# Mutating a nanobody against a Spirochaetia DUF5655 protein

The target was a DUF5655 domain-containing protein from Spirochaetia, and the sequence used may be a single domain of it.

Target: MDIQTFFASFPESYKIYLVVNEVIDALGPSVVQITTSQIRYTASHHFAYLWIPGRYQKGRVAPLVLSIPLPYVDATVEWKEVVEVSPKVFMHHKELWTSSDLDHRLVHILRSSYAQ

Starting nanobody: QVQLQESGGGLVQPGGSLRLSCAASGFTSNIYAMGWFRQAPGKEREFVAASNTGEDYINYADSVKGRFTISTDNAKNTVYLQMNSLNSGDTAVYYCAAIQLTRRGGRIRLSKFYWGQGTQVTVSS

The two are predicted to dock like this:
């Protein structure tokens, strides 16, 4: 699946994606894998995921979610949800309603995950 | 019902100090972490400092490192922020935050983030 197909019905999600993707690209080299459910970024490990809540939920939901696995629970960002998906792997979900939700603190966490 | 009550805000001159307090009540289980965020006029809310209840995870924003100290009193479910060497860039409404984790089968299945009402800190000559 390509990026155009992934965002075809979700133009507002695509606008935010462009900003997120530019920030992730600036972290350094990574491999991008796209499925029907998510975009996955991989370097030394899978360090970031993007997905569209509106594909699965009705009503007013965020256009995009950024999910970041960390070996600890972060308390510096207001996460929508943190879930322990396996031992010592905590998936942190952040709703992105606009590109400005990708602030300096969230970029710092992305960089931390990238460097794991 | 969950409540976070901030106190200790006020007017202070540059180079001065303030100590903020936040008492948490109404939590049905232990709080994982408490912290402070701030919002200046016309800016987005930003992280300042956080500590878990064991104080073995403490984090500061770069802009406050070395000047601010977070501490906790777990018996009172209270977090403190000692703010030293204040400057005009520290002027903001300061919000207390608390993070509660729900476990199922020994794993974290959900987190919940709670906010206080805010206390104003103003640094001016």
């Amino acid at each position: 699946m390509d990026i155009q197909t992934f965002f075809a019905s979700f133009p507002e999600s695509y606008k935010i994606y462009l900003v997120v993707n530019e920030v992730i690209d600036a972290l350094g080299p990574s491999v991008v894998q796209i499925t029907t459910s998510q975009i996955r970024y991989t370097a030394s490990h899978h360090f970031a995921y993007l997905w569209i809540p509106g594909r699965y939920q009705k009503g007013r939901v965020a256009p995009l979610v950024l999910s970041i696995p960390l070996p600890y629970v972060d308390a510096t960002v207001e996460w929508k949800e943190v879930v322990e998906v396996s031992p010592k792997v905590f998936m942190h979900h952040k709703e992105l309603w606009t590109s400005s939700d990708l602030d300096h603190r969230l970029v710092h966490i992305l960089r931390s995950s990238y460097a794991q | 019902q969950v409540q976070l009550q901030e106190s200790g805000g006020g007017l202070v001159q540059p180079g001065g100090s303030l100590r903020l307090s936040c008492a948490a009540s109404g939590f049905t289980s232990n709080i994982y972490a408490m912290g402070w965020f701030r919002q200046a006029p016309g800016k987005e809310r930003e992280f300042v400092a956080a500590s878990n209840t064991g104080e073995d995870y403490i984090n500061y924003a770069d802009s406050v490192k070395g000047r601010f100290t977070i501490s906790t009193d777990n018996a009172k479910n209270t977090v403190y922020l000692q703010m030293n060497s204040l400057n005009s860039g520290d002027t903001a409404v300061y919000y207390c935050a608390a993070i509660q984790l729900t476990r199922r089968g020994g794993r974290i299945r959900l987190s919940k983030f709670y906010w206080g009402q805010g206390t104003q800190v103003t640094v001016s000559s």

The site comprised a target loop from P71 to W79, the strand from K80 to V85, nearby strand residue F90, and helical R105 and H108. It mixed nonpolar side chains with acidic ones such as E78, E81 and E84. The nanobody initially met the loop with its CDRs and framework, and the strand with CDR3.

All structures and outcomes here were computed, not measured. Numbering runs sequentially along each chain, with no antibody scheme. Each mutant was built on and compared with the template, the best design up to that point.

## I58T/I108L

Predicted affinity decreased sharply with I58T/I108L. In the template, CDR3 residue I108 had paired its backbone with target E84 and packed on target F90, while I58 in CDR2 had no stable contact. The mutant could not be placed reliably on the target, and the loss could not be assigned to either mutation.

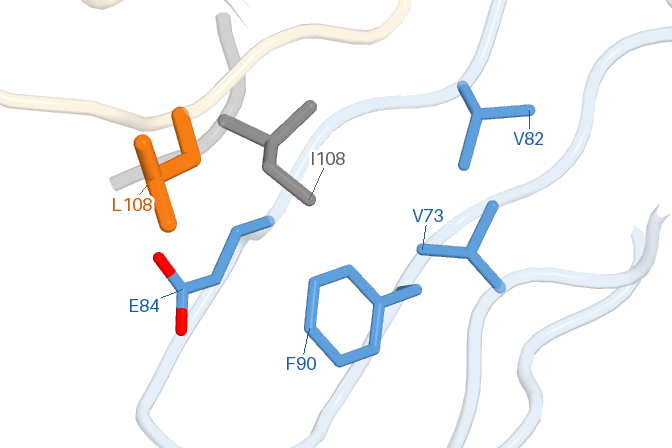
Binder I108L near target V73, V82, E84 and F90, with the old side chain in gray, the new one in orange and target residues in blue. Here and below, any dashes link polar atoms that lie close in one sampled model; the discussion ignores those that don't recur across predictions.

## I99V/F113K

The I99V/F113K mutant underperformed badly in silico. Both positions lie in CDR3, where I99 had rested on target A75 and F113 on target E78. One side chain shrank and the other traded a ring for a charge, but without a trustworthy pose their effects remained unresolved.

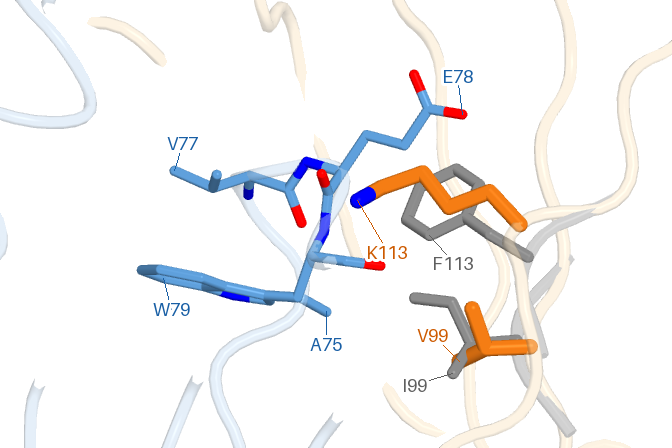
Binder F113K and I99V, overlaid on the template's pose, with target A75, V77, E78 and W79.

## R107V

R107V alone made the modelled interface deteriorate severely, leaving no dependable pose. The CDR3 arginine had lain against target E84, S86 and P87. Valine is short and uncharged, so it plausibly lacked the reach to cover this acidic end of the strand.

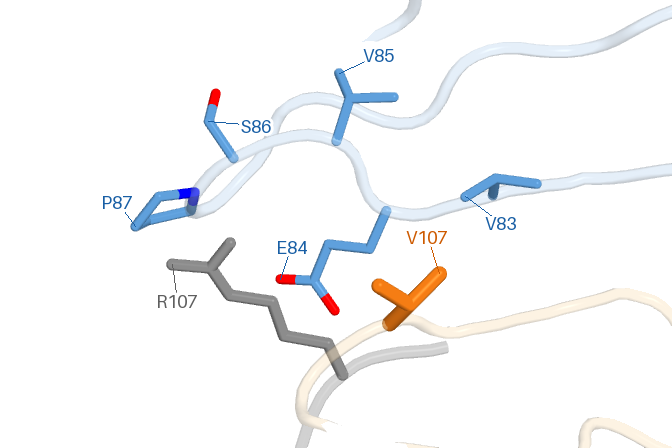
Binder R107V, overlaid on the template's pose, with target V83, E84, V85, S86 and P87.

## I108Y

With I108Y, predicted affinity fell steeply. The tyrosine only grazed target V83 and E84, giving up isoleucine's hydrogen bonds to E84 and its packing on F90. Binder R107 also left E84, and binder W115 lost its hydrogen bond to target E78. The ring was probably too bulky to let CDR3 lie close to the strand.

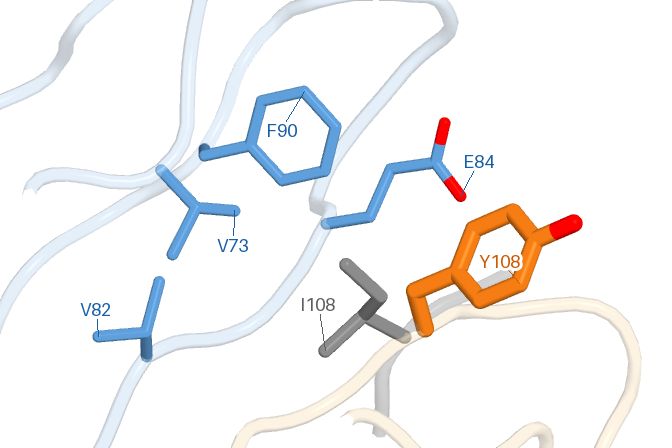
Binder I108Y with target V73, V82, E84 and F90.

## R107V/L110F

The R107V/L110F pair underperformed in silico, though less drastically than R107V alone. In CDR3, F110 kept leucine's contact with target E81 and added V83, which may have offered partial compensation. However, V107 found no lasting partner, and binder I108 lost a hydrogen bond to target E84 and its packing on F90.

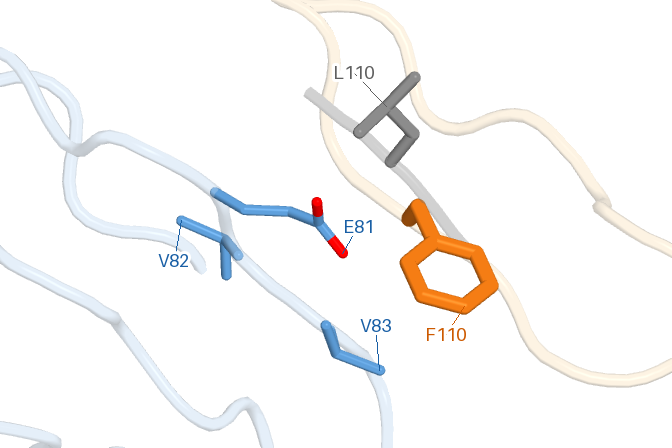
Binder L110F with target E81, V82 and V83.

## Y32K/E55G

The modelled interface improved with Y32K/E55G, and this mutant became the template. K32 in CDR1 packed on target V73 as tyrosine had, while CDR2 position 55 made no persistent contact in either form. Binder A33 and I99 gained contact with V73, and binder Y57 with target P71. Meanwhile, R107 left target E84, and I108 lost a hydrogen bond to E84 and its contact with F90.

Closer packing on the loop seemed to outweigh those losses. A more positive charge may also have suited the acidic site, but neither mutation was tested alone.

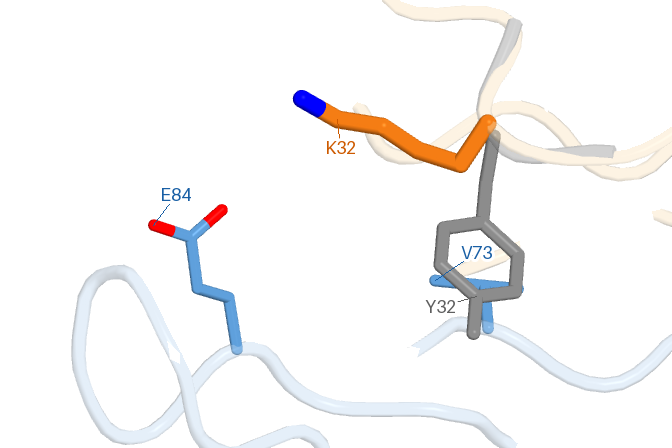
Binder Y32K with target V73 and E84, with the previous binder overlaid on the new pose.

## K32R

K32R left predicted affinity essentially unchanged, so lysine stayed. Arginine retained target V73, reached F90 and formed a salt bridge with E84, while binder W115 gained packing on target E78. The added contacts brought no net benefit, perhaps because burying charges carries a desolvation cost.

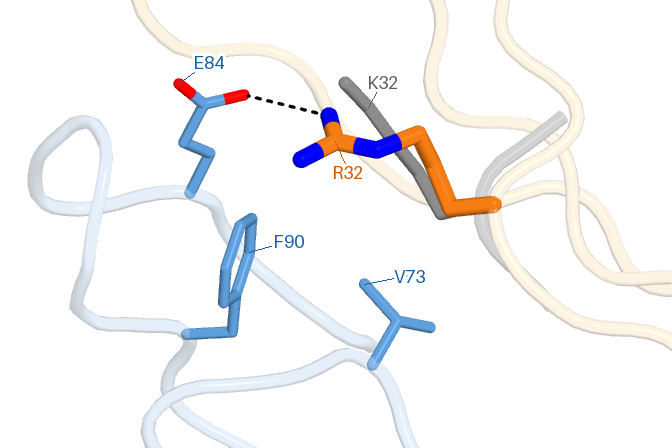
Binder K32R with target V73, E84 and F90.

## N52M

A large decrease in predicted affinity followed N52M. The CDR2 asparagine had only brushed target Y72 and V73. Methionine packed on Y72, but binder N59 lost its contact with target T76. The longer side chain may have displaced CDR2, although these contacts hardly explained a loss so large.

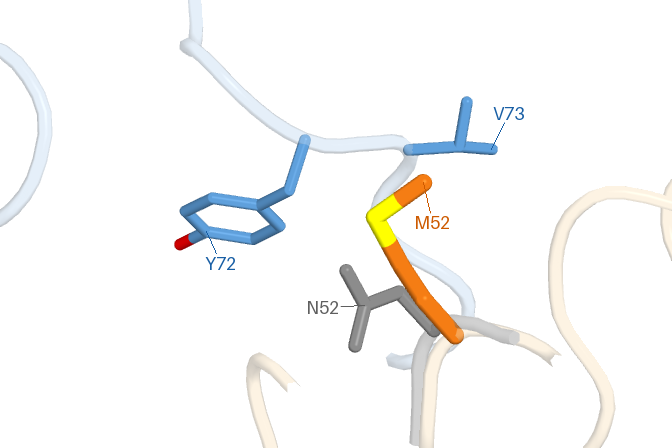
Binder N52M with target Y72 and V73.

## I99V

On its own, I99V outperformed the template in silico and was carried forward. Valine preserved isoleucine's packing on target V73 and A75, and framework residue W115 gained a hydrogen bond and packing with target E78. Removing one methyl group may have let the nanobody settle more snugly over the loop.

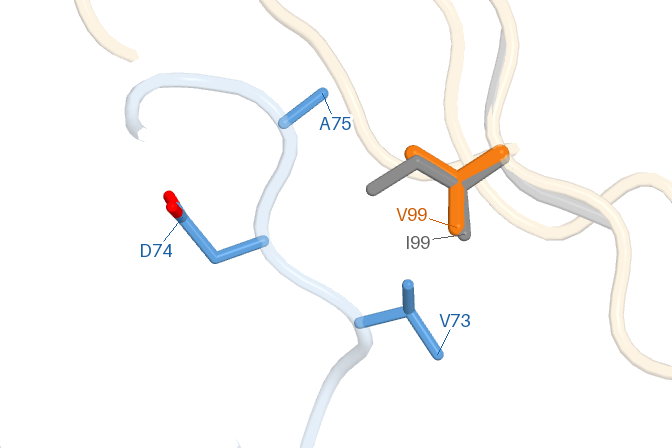
Binder I99V with target V73, D74 and A75.

## M34Y/I108L

Predicted affinity increased with M34Y/I108L, and both mutations entered the template. Y34 in CDR1 remained at the fringe of target A75, like methionine before it. L108 kept isoleucine's backbone pairing and packing with target E84. The new contacts arose elsewhere, between binder R107 and target V83 and between binder F113 and target A75.

That suggested an indirect adjustment of CDR3, attributable to neither mutation individually. Leucine at 108 was evidently acceptable here, despite the earlier result alongside I58T.

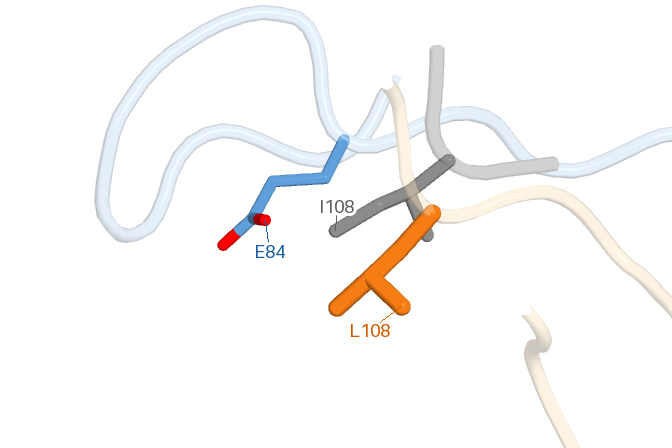
Binder I108L with target E84.

## L101N/R109Y

L101N/R109Y caused a major deterioration of the modelled interface. L101 in CDR3 had covered a hydrophobic patch formed by target V73, V82 and F90, which the polar asparagine no longer engaged. Y109 kept arginine's contact with target V83 and added E81.

Binder A50 gained target T76 and L110 gained V73, but N52 left Y72, V99 left A75 and R107 left V83. Losing leucine from the patch was the likelier cause, though the pair did not isolate it.

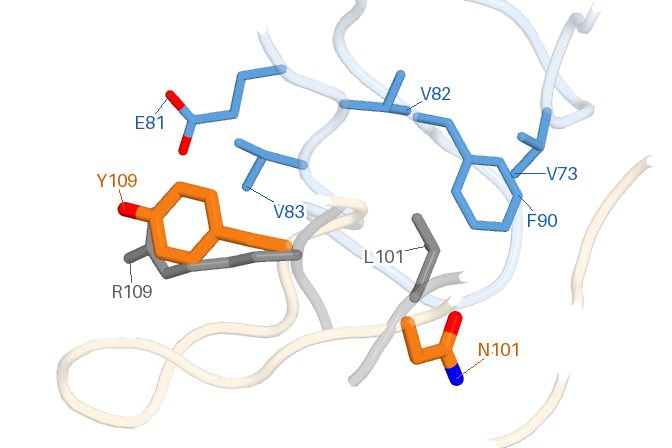
Binder R109Y and L101N with target V73, E81, V82, V83 and F90.

## Y57L/V99I

In silico, Y57L/V99I underperformed by a wide margin. The CDR2 tyrosine had spanned target P71 and Y72, whereas leucine reached only Y72. I99 touched target V73 and A75 just as valine had. Binder A33 lost V73, N52 lost Y72, and N59 lost a hydrogen bond to target H108.

Aromatic rings stack well on proline, which may have favored Y57. Isoleucine at 99 had already trailed valine, so both mutations could have contributed.

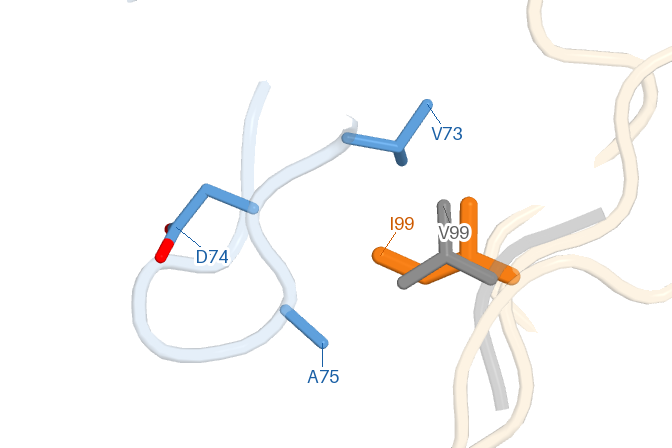
Binder V99I with target V73, D74 and A75.

## N52D/F113K

The modelled interface held about level with N52D/F113K, and the template was retained. F113 had packed on target A75 and E78. Lysine kept the E78 packing, added a salt bridge to it, and hydrogen-bonded to the A75 backbone.

Against that, D52 had only marginal contact with target Y72, where asparagine had packed. Binder N59 also left target T76, and W115 lost its hydrogen bond to E78. The gains and losses may have cancelled.

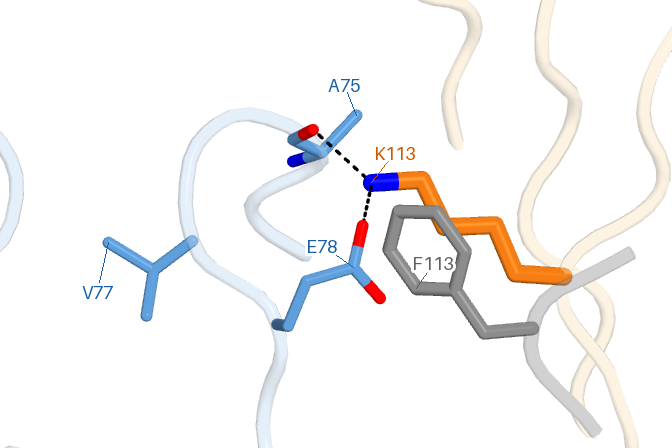
Binder F113K with target A75, V77 and E78.

## V99W/L101I

Predicted affinity dropped heavily for V99W/L101I. Tryptophan extended beyond target V73 and A75 to E78, W79 and V82, while I101 kept V73 but lost leucine's contacts with V82 and F90. Binder S111 gained hydrogen bonds and packing with V82. However, L108 lost its backbone pairing with target E84, and both R107 and R109 left V83.

The large ring may have pushed CDR3 out of register with the strand, and isoleucine's different branching may have fitted the patch poorly.

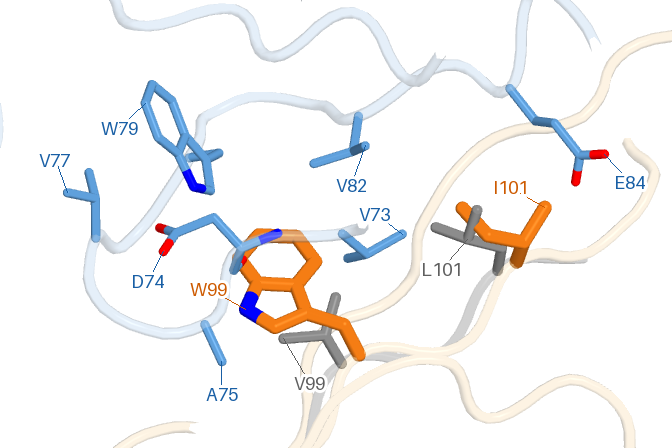
Binder V99W and L101I with target V73, D74, A75, V77, W79, V82 and E84.

## G35W

Under G35W, the modelled interface deteriorated greatly. The CDR1 glycine had sat just within reach of target A75. Tryptophan packed on V73 and A75, and the nanobody shifted. Binder K32 gained target F90 and a salt bridge with E84, and F37 gained A75, but K32 and A33 lost V73 and F47 lost target R105. The absence of a side chain at 35 had probably left room for the loop.

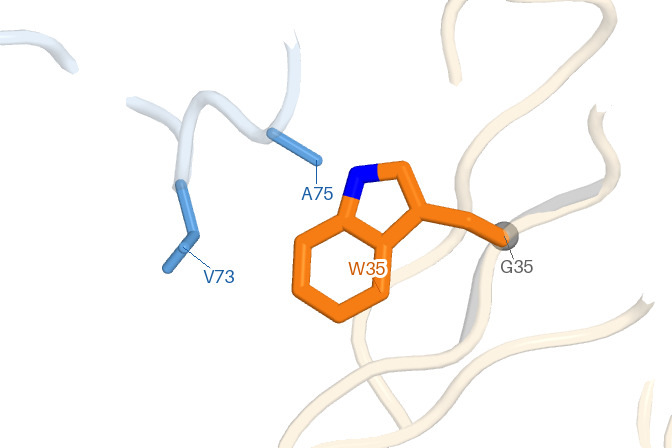
Binder G35W with target V73 and A75, with the previous binder overlaid on the new pose.

## The final design and the target's preferences

The best design carried Y32K/M34Y/E55G/I99V/I108L. It far outperformed the starting nanobody in silico, and its interface was modelled with confidence.

Final nanobody: QVQLQESGGGLVQPGGSLRLSCAASGFTSNIKAYGWFRQAPGKEREFVAASNTGGDYINYADSVKGRFTISTDNAKNTVYLQMNSLNSGDTAVYYCAAVQLTRRGGRLRLSKFYWGQGTQVTVSS

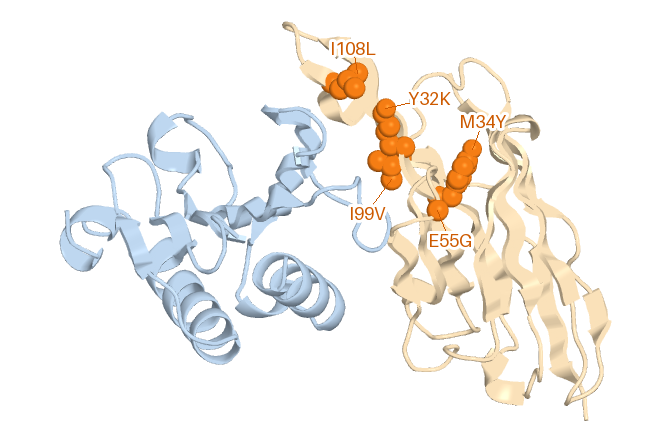
The whole final complex, with the target in pale blue, the binder in pale orange and side chains that differ from the start as orange spheres.

The predictions favored a close fit around the target loop. Binder K32, A33 and V99 met V73, with A50 and V99 on A75, framework F37 and F47 on T76, and aromatic Y57 across P71 and Y72. Binder N59 hydrogen-bonded to target H108, and W115 to E78. Small residues were preferred at binder positions 35, 52 and 99: glycine, asparagine and valine. Position 32 accepted lysine or arginine.

Along the strand, the models favored backbone pairing of binder L108 with target E84 and of L110 with V82. They supported an aliphatic residue at 108, a long arginine at 107 and, less directly, leucine at 101 over target V73, V82 and F90.

The changes to avoid were added bulk at 35, 52 or 108, valine at 107 and, on the evidence of double mutants, tryptophan at 99 or a polar residue at 101. Mutants with new salt bridges gained no predicted affinity, and larger side chains that added local contacts repeatedly cost others elsewhere.